# Designing a minibinder for CSON002121

The target is the CSON002121 protein of Culicoides sonorensis.

Target sequence: MFTSHLFTPEINDVRFNIRVLGMTDSYFIYIGQSECEIFDSLALAMKVPSNNEVVKTTIIESGDSTAEDIAFKLTKKLGKPVYLSCSGIEDRLVIQPGVINYIFNEVVPKLT

Starting binder sequence: SFEKYKEFLEFLRKFLKKLLKKSRVINEEILGVIALFLQINQETKKPDFSEEKLEKIFKEYKEIVNFSEKYKELLEEFKKEFKEIFFKN

All structures and binding effects here are computed rather than measured, so any of them may be mistaken.

## 1. N41G+Y61E

In the binder, N41G+Y61E is predicted to be neutral. N41, on helix 2, hydrogen-bonds to target Y83, and Y61, on helix 3, rests against target F2. G41 makes no lasting contact, and E61 only grazes F2.

Elsewhere, binder F2 reaches target M46 and binder Y5 meets target L44 and Y83, while binder L9 and I64 lose their contacts. These gains and losses may cancel. The parent sequence, meaning the best design so far, remains the starting binder.

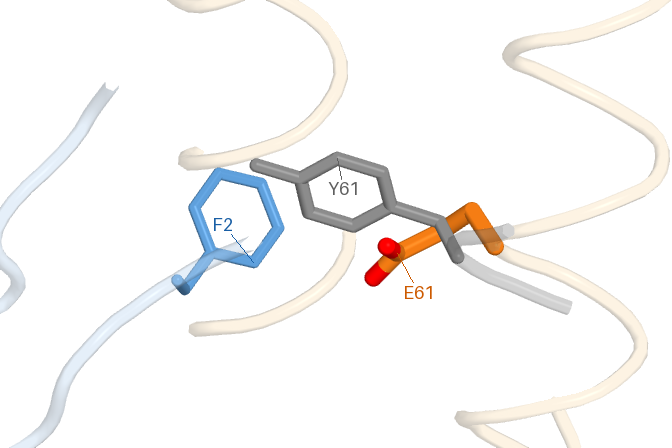
Y61E is shown near target F2, with the old side chain in gray, the new one in orange and the target in blue. Dashes in these pictures mark polar contacts in a single prediction; the text counts only contacts that most of the models share.

## 2. L31A+L38K

L31A+L38K is computed to be strongly unfavorable. In the parent sequence, both helix 2 leucines lie against target F28, and L38 also touches target M23 and Y83. The variant cannot be placed reliably on the target, so its contacts are unknown. Alanine removes nonpolar surface and lysine brings a charge to a largely hydrophobic patch, and either could explain the loss.

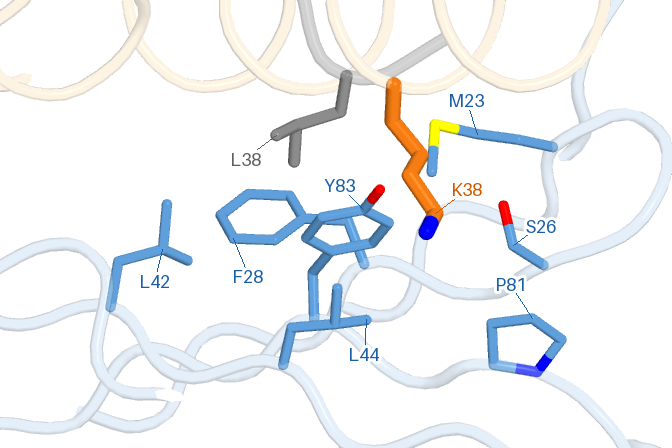
L38K is overlaid on the parent's pose, among target residues including M23, F28, L42 and Y83.

## 3. L31R+I34F

The pair L31R+I34F is expected to hurt severely. Binder L31 and I34 sit about a turn apart on helix 2 and share the ring of target F28, with I34 also reaching target F39. No dependable bound structure emerges for this design. Arginine's charge or phenylalanine's bulk may fit poorly against these rings, but their effects cannot be separated.

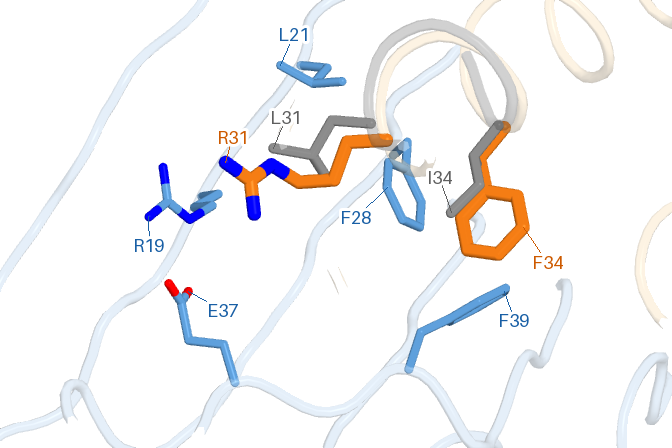
L31R+I34F is superimposed on the parent's pose beside target R19, L21, F28, E37 and F39.

## 4. I64L

I64L is predicted to leave binding about the same. On binder helix 3, leucine leans on target F2 just as isoleucine does. The two side chains match in size and are both nonpolar, so this contact seems indifferent to where they branch. The parent sequence keeps I64.

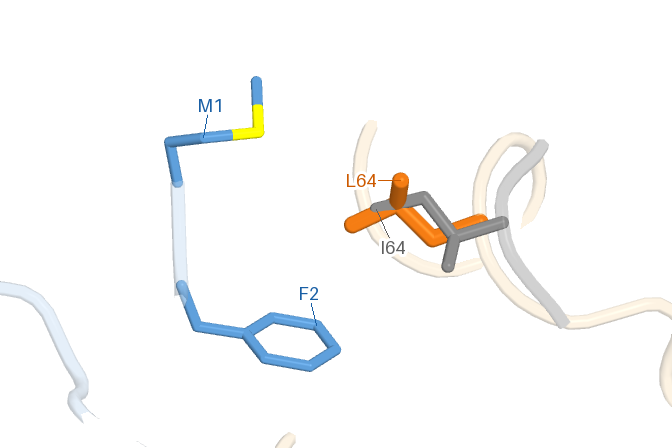
I64L appears beside target M1 and F2.

## 5. L9F+E60R

Together, L9F+E60R is predicted to impair binding. On helix 1, L9 touches target I59, and the larger F9 extends to target T57 as well. On helix 3, E60 hydrogen-bonds to the backbone of target M1, whereas R60 merely lies against that residue. Binder R13 also loses its packing with target I59. These losses may outweigh the ring's wider reach, though neither swap can be blamed alone.

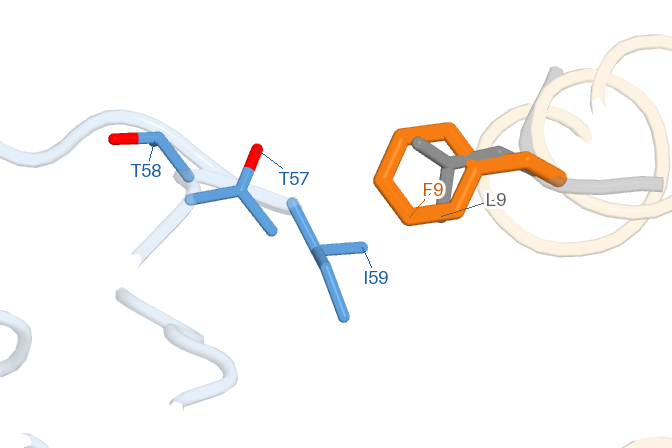
L9F is drawn with target T57, T58 and I59.

## 6. A35G

A35G is computed to be neither favorable nor unfavorable. This helix 2 position only skims target L21 and M23, whether it holds alanine or glycine. The methyl group apparently contributes little, and glycine's usual cost to helix stability is not evident here. The swap is not carried forward.

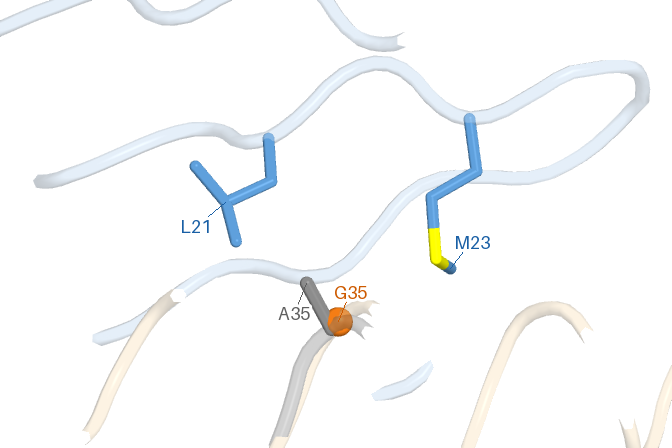
A35G is shown next to target L21 and M23.

## 7. L20E+E60D

The L20E+E60D design underperforms the parent sequence in silico. L20, on helix 1, makes hydrophobic contact with target F39 and I60, while E20 only brushes target F39 and D40. A carboxylate is a poor partner for a nonpolar surface and may also be repelled by D40. On helix 3, the shorter D60 loses the hydrogen bond to the backbone of target M1, so both swaps could contribute.

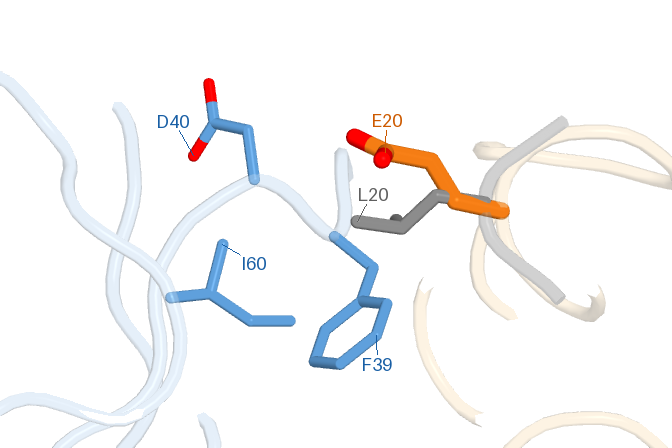
L20E is seen with target F39, D40 and I60.

## 8. R24V+I34F

R24V+I34F is predicted to be highly deleterious. R24, in the loop after helix 1, forms a main-chain hydrogen bond with the backbone of target F39. V24 loses it and stays only loosely near target E37, I38 and F39. F34 still meets target F28 and F39, but binder L16 separates from target I60.

Valine may distort the loop, or the larger ring may displace its neighbors. Both designs containing I34F fare badly, which casts suspicion on that swap without isolating it.

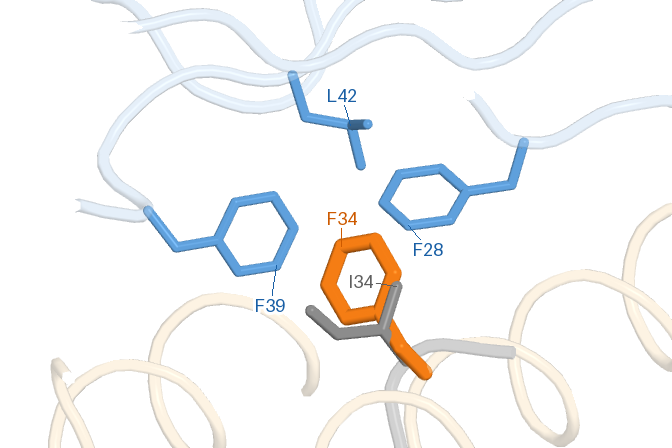
I34F is pictured among target F28, F39 and L42.

## 9. R13M

On its own, R13M is expected to hurt a great deal. From helix 1, R13 lies along target I59 and hydrogen-bonds to the backbone of target T58 and I59. Methionine preserves the nonpolar contact but has no side-chain hydrogen-bond donor. Since the packing survives, the large penalty suggests that arginine's polar tip is an important anchor on this target strand.

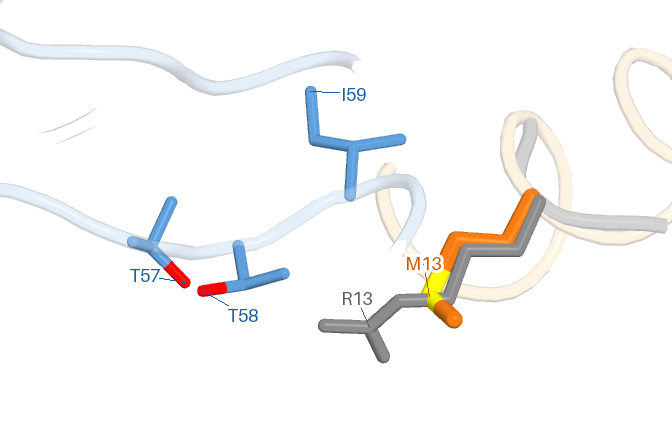
R13M is displayed alongside target T57, T58 and I59.

## 10. R24F+Y61F

R24F+Y61F is computed to be unfavorable. In the loop, F24 retains the main-chain hydrogen bond to target F39, and on helix 3, F61 still touches target F2. Contacts at the swapped positions therefore do not explain the result. Binder L20 does lose contact with target I60, and removing a positive charge near target D40 might also matter.

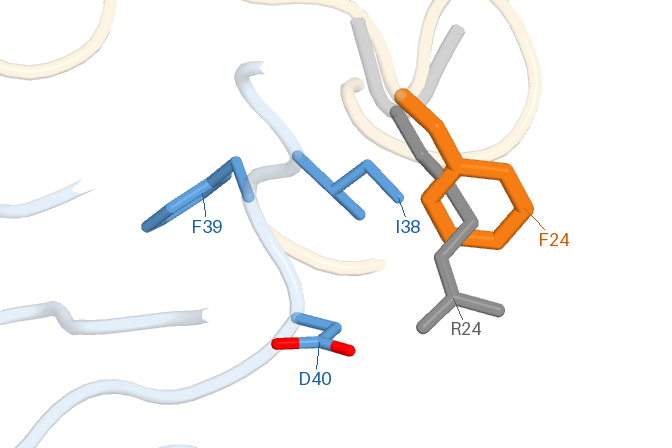
R24F is shown by target I38, F39 and D40.

## 11. L31Q

L31Q is predicted to impair binding sharply. Glutamine keeps this helix 2 position in contact with target F28 and adds target R19 and L21, while binder L9 comes away from target I59. A likely cost is that a polar amide must shed water to sit against a hydrophobic surface. Touching more residues need not mean a better fit.

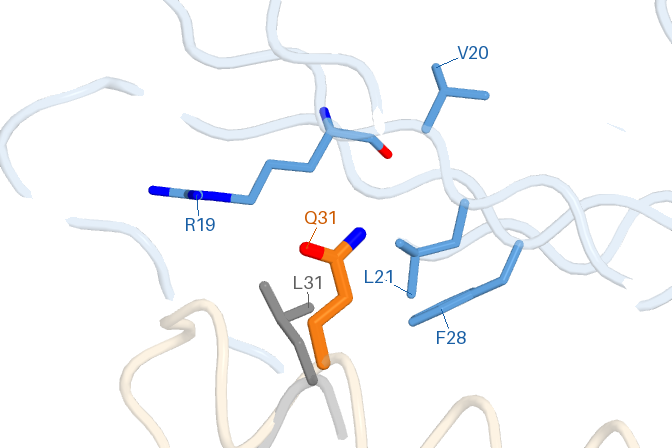
L31Q appears with target R19, V20, L21 and F28.

## 12. L31Y

With L31Y, the binder underperforms in silico, though by less than with glutamine. Tyrosine maintains leucine's contact with target F28 and also reaches target R19. Its ring may supply some of the nonpolar character that glutamine lacks, while its flat, bulky shape may suit the site less well than leucine's.

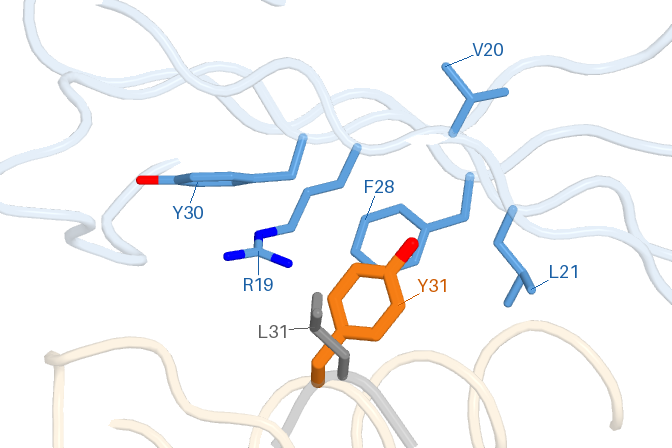
L31Y is drawn among target R19, V20, L21, F28 and Y30.

## 13. L20R

L20R is predicted to be beneficial. On helix 1, arginine gives up leucine's contact with target I60, but stays against target F39 and adds a hydrogen bond to the backbone of target D40. Binder K17 now covers target I60, and binder L31 gains contact with target R19.

Arginine seems to do two jobs: its hydrocarbon stem stands in for leucine, and its tip bonds to the main chain. Its charge may also suit the nearby acidic D40. This design becomes the parent sequence.

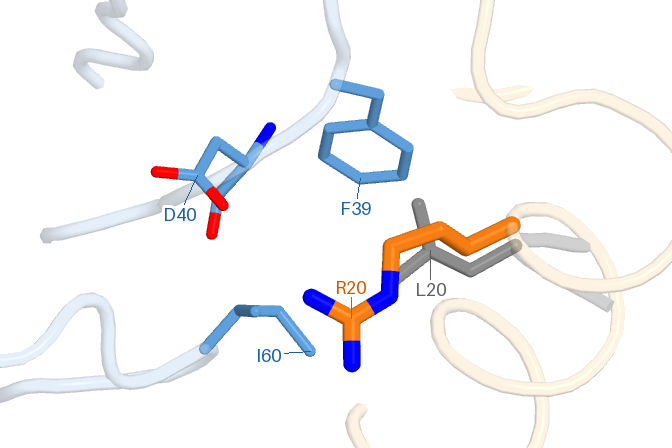
L20R is pictured beside target F39, D40 and I60.

## 14. R20Q+L38F

Against the new parent sequence, R20Q+L38F is computed to be very unfavorable. Q20 hydrogen-bonds to the target backbone at F39 instead of D40, and touches target F39 and I60. On helix 2, F38 keeps leucine's contacts with target M23, F28 and Y83 and adds target L42.

The surroundings also shift: binder L16 moves from target F39 to L42 and I59, and binder K17 and I26 lose target I60 and I38, respectively. The ring may crowd the middle of the interface, but the loss of arginine could also be responsible.

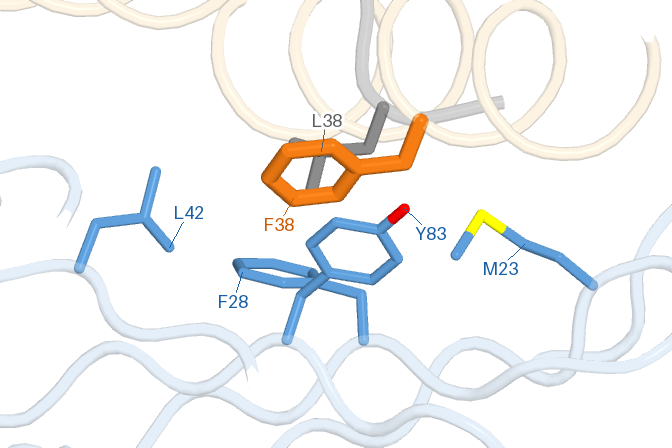
L38F is seen among target M23, F28, L42 and Y83.

## 15. I34V+I64K

I34V+I64K is expected to help. On helix 2, the smaller valine still reaches both target F28 and F39. On helix 3, lysine preserves isoleucine's contact with target F2 and adds a hydrogen bond to its backbone. Binder R20 moves its hydrogen bond from the backbone of target D40 to that of F39, and takes over target I60 from binder K17.

The new bond from K64 is a plausible source of the gain, as is an easier fit for V34, but neither swap is tested alone. Both join R20 in the parent sequence.

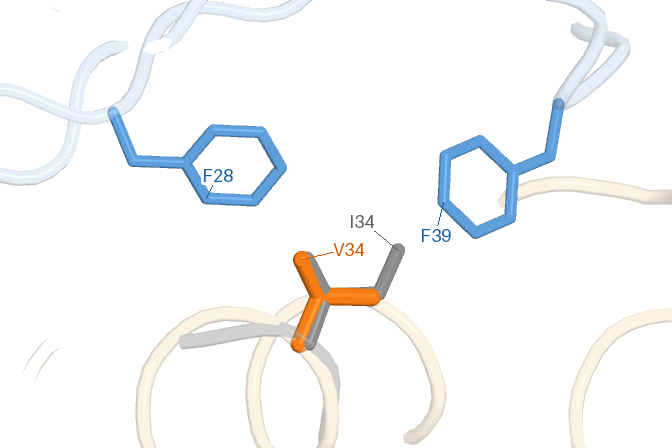
I34V is shown with target F28 and F39.

## 16. L31F

L31F is predicted to be deleterious. Leucine touches target R19 and F28, and phenylalanine spreads further to target V20, L21 and Y30. Contacts change along binder helix 2 as well: A35 meets target F28, Q39 meets target M23, and L38 trades target M23 for L42. As with tyrosine, the ring may be too bulky for this site, and here it appears to disturb the seating of the helix.

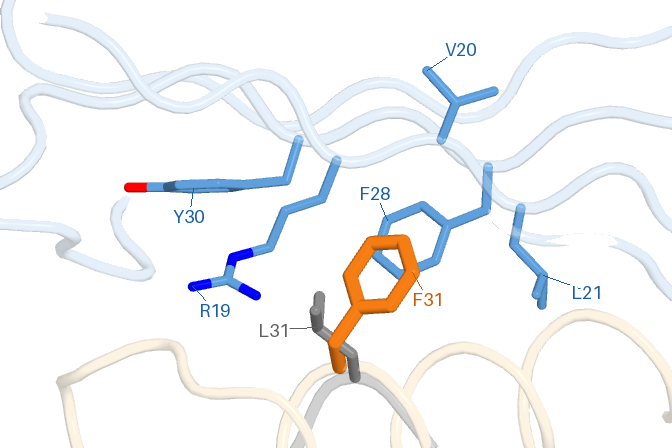
L31F is displayed with target R19, V20, L21, F28 and Y30.

## 17. V34M

V34M performs on a par with the parent sequence in silico. Methionine contacts target F28 and F39 as valine does. Nearby, binder R20 returns its hydrogen bond to the backbone of target D40, binder K17 replaces it against target I60, and binder R24 gains a bond to the backbone of target F39. Position 34 seems able to accommodate a longer nonpolar side chain if it is flexible. V34 is retained.

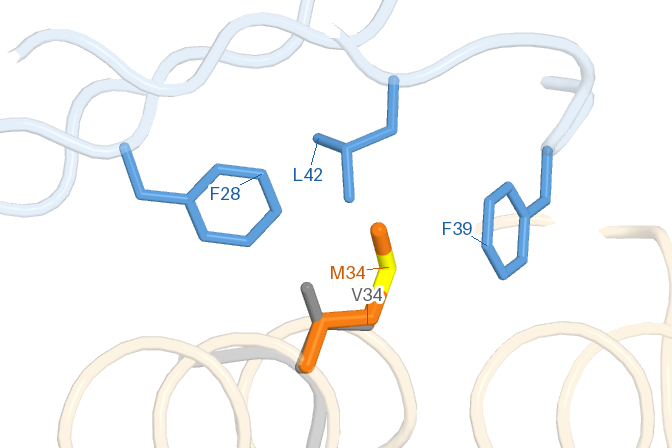
V34M appears next to target F28, F39 and L42.

## The final design and what the target wants

The best design carries L20R+I34V+I64K. It is predicted to bind far better than the starting binder, and its interface is modelled with confidence.

Final binder sequence: SFEKYKEFLEFLRKFLKKLRKKSRVINEEILGVVALFLQINQETKKPDFSEEKLEKIFKEYKEKVNFSEKYKELLEEFKKEFKEIFFKN

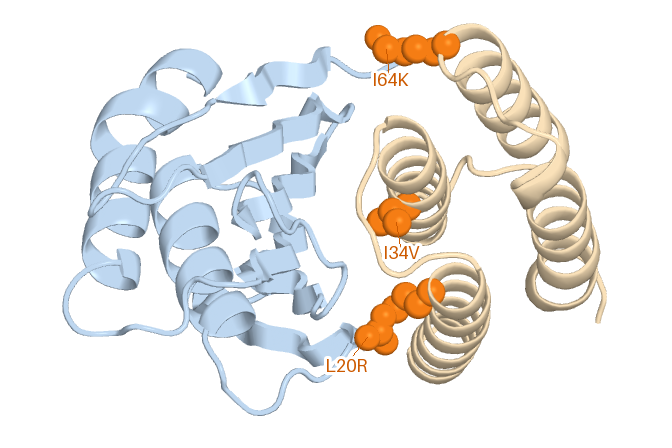
The whole final complex is shown with the target in pale blue, the binder in pale orange and the side chains that differ from the start as orange spheres.

The predictions favor an aliphatic face on binder helix 2, set against target M23, F28, F39 and Y83. Leucine is the best residue tried at position 31, where aromatic rings are unfavorable and glutamine is more so. Position 34 accepts valine, isoleucine or methionine. Keeping L38 and avoiding F34 looks prudent, although that evidence comes only from paired swaps.

Around this core, the predictions favor long, basic side chains that lie against nonpolar residues while hydrogen-bonding to the target backbone. Binder R13, at target T58 and I59, and binder R20, at target F39 and D40, are each supported by a single swap. Binder K64 follows the same pattern at target F2. Paired swaps also argue for retaining binder R24 and E60 and for avoiding an acid at position 20, whereas position 35 tolerates glycine. Above all, the predictions discourage removing the R13 anchor, putting polar groups into the core, or adding bulk simply to touch more of the target.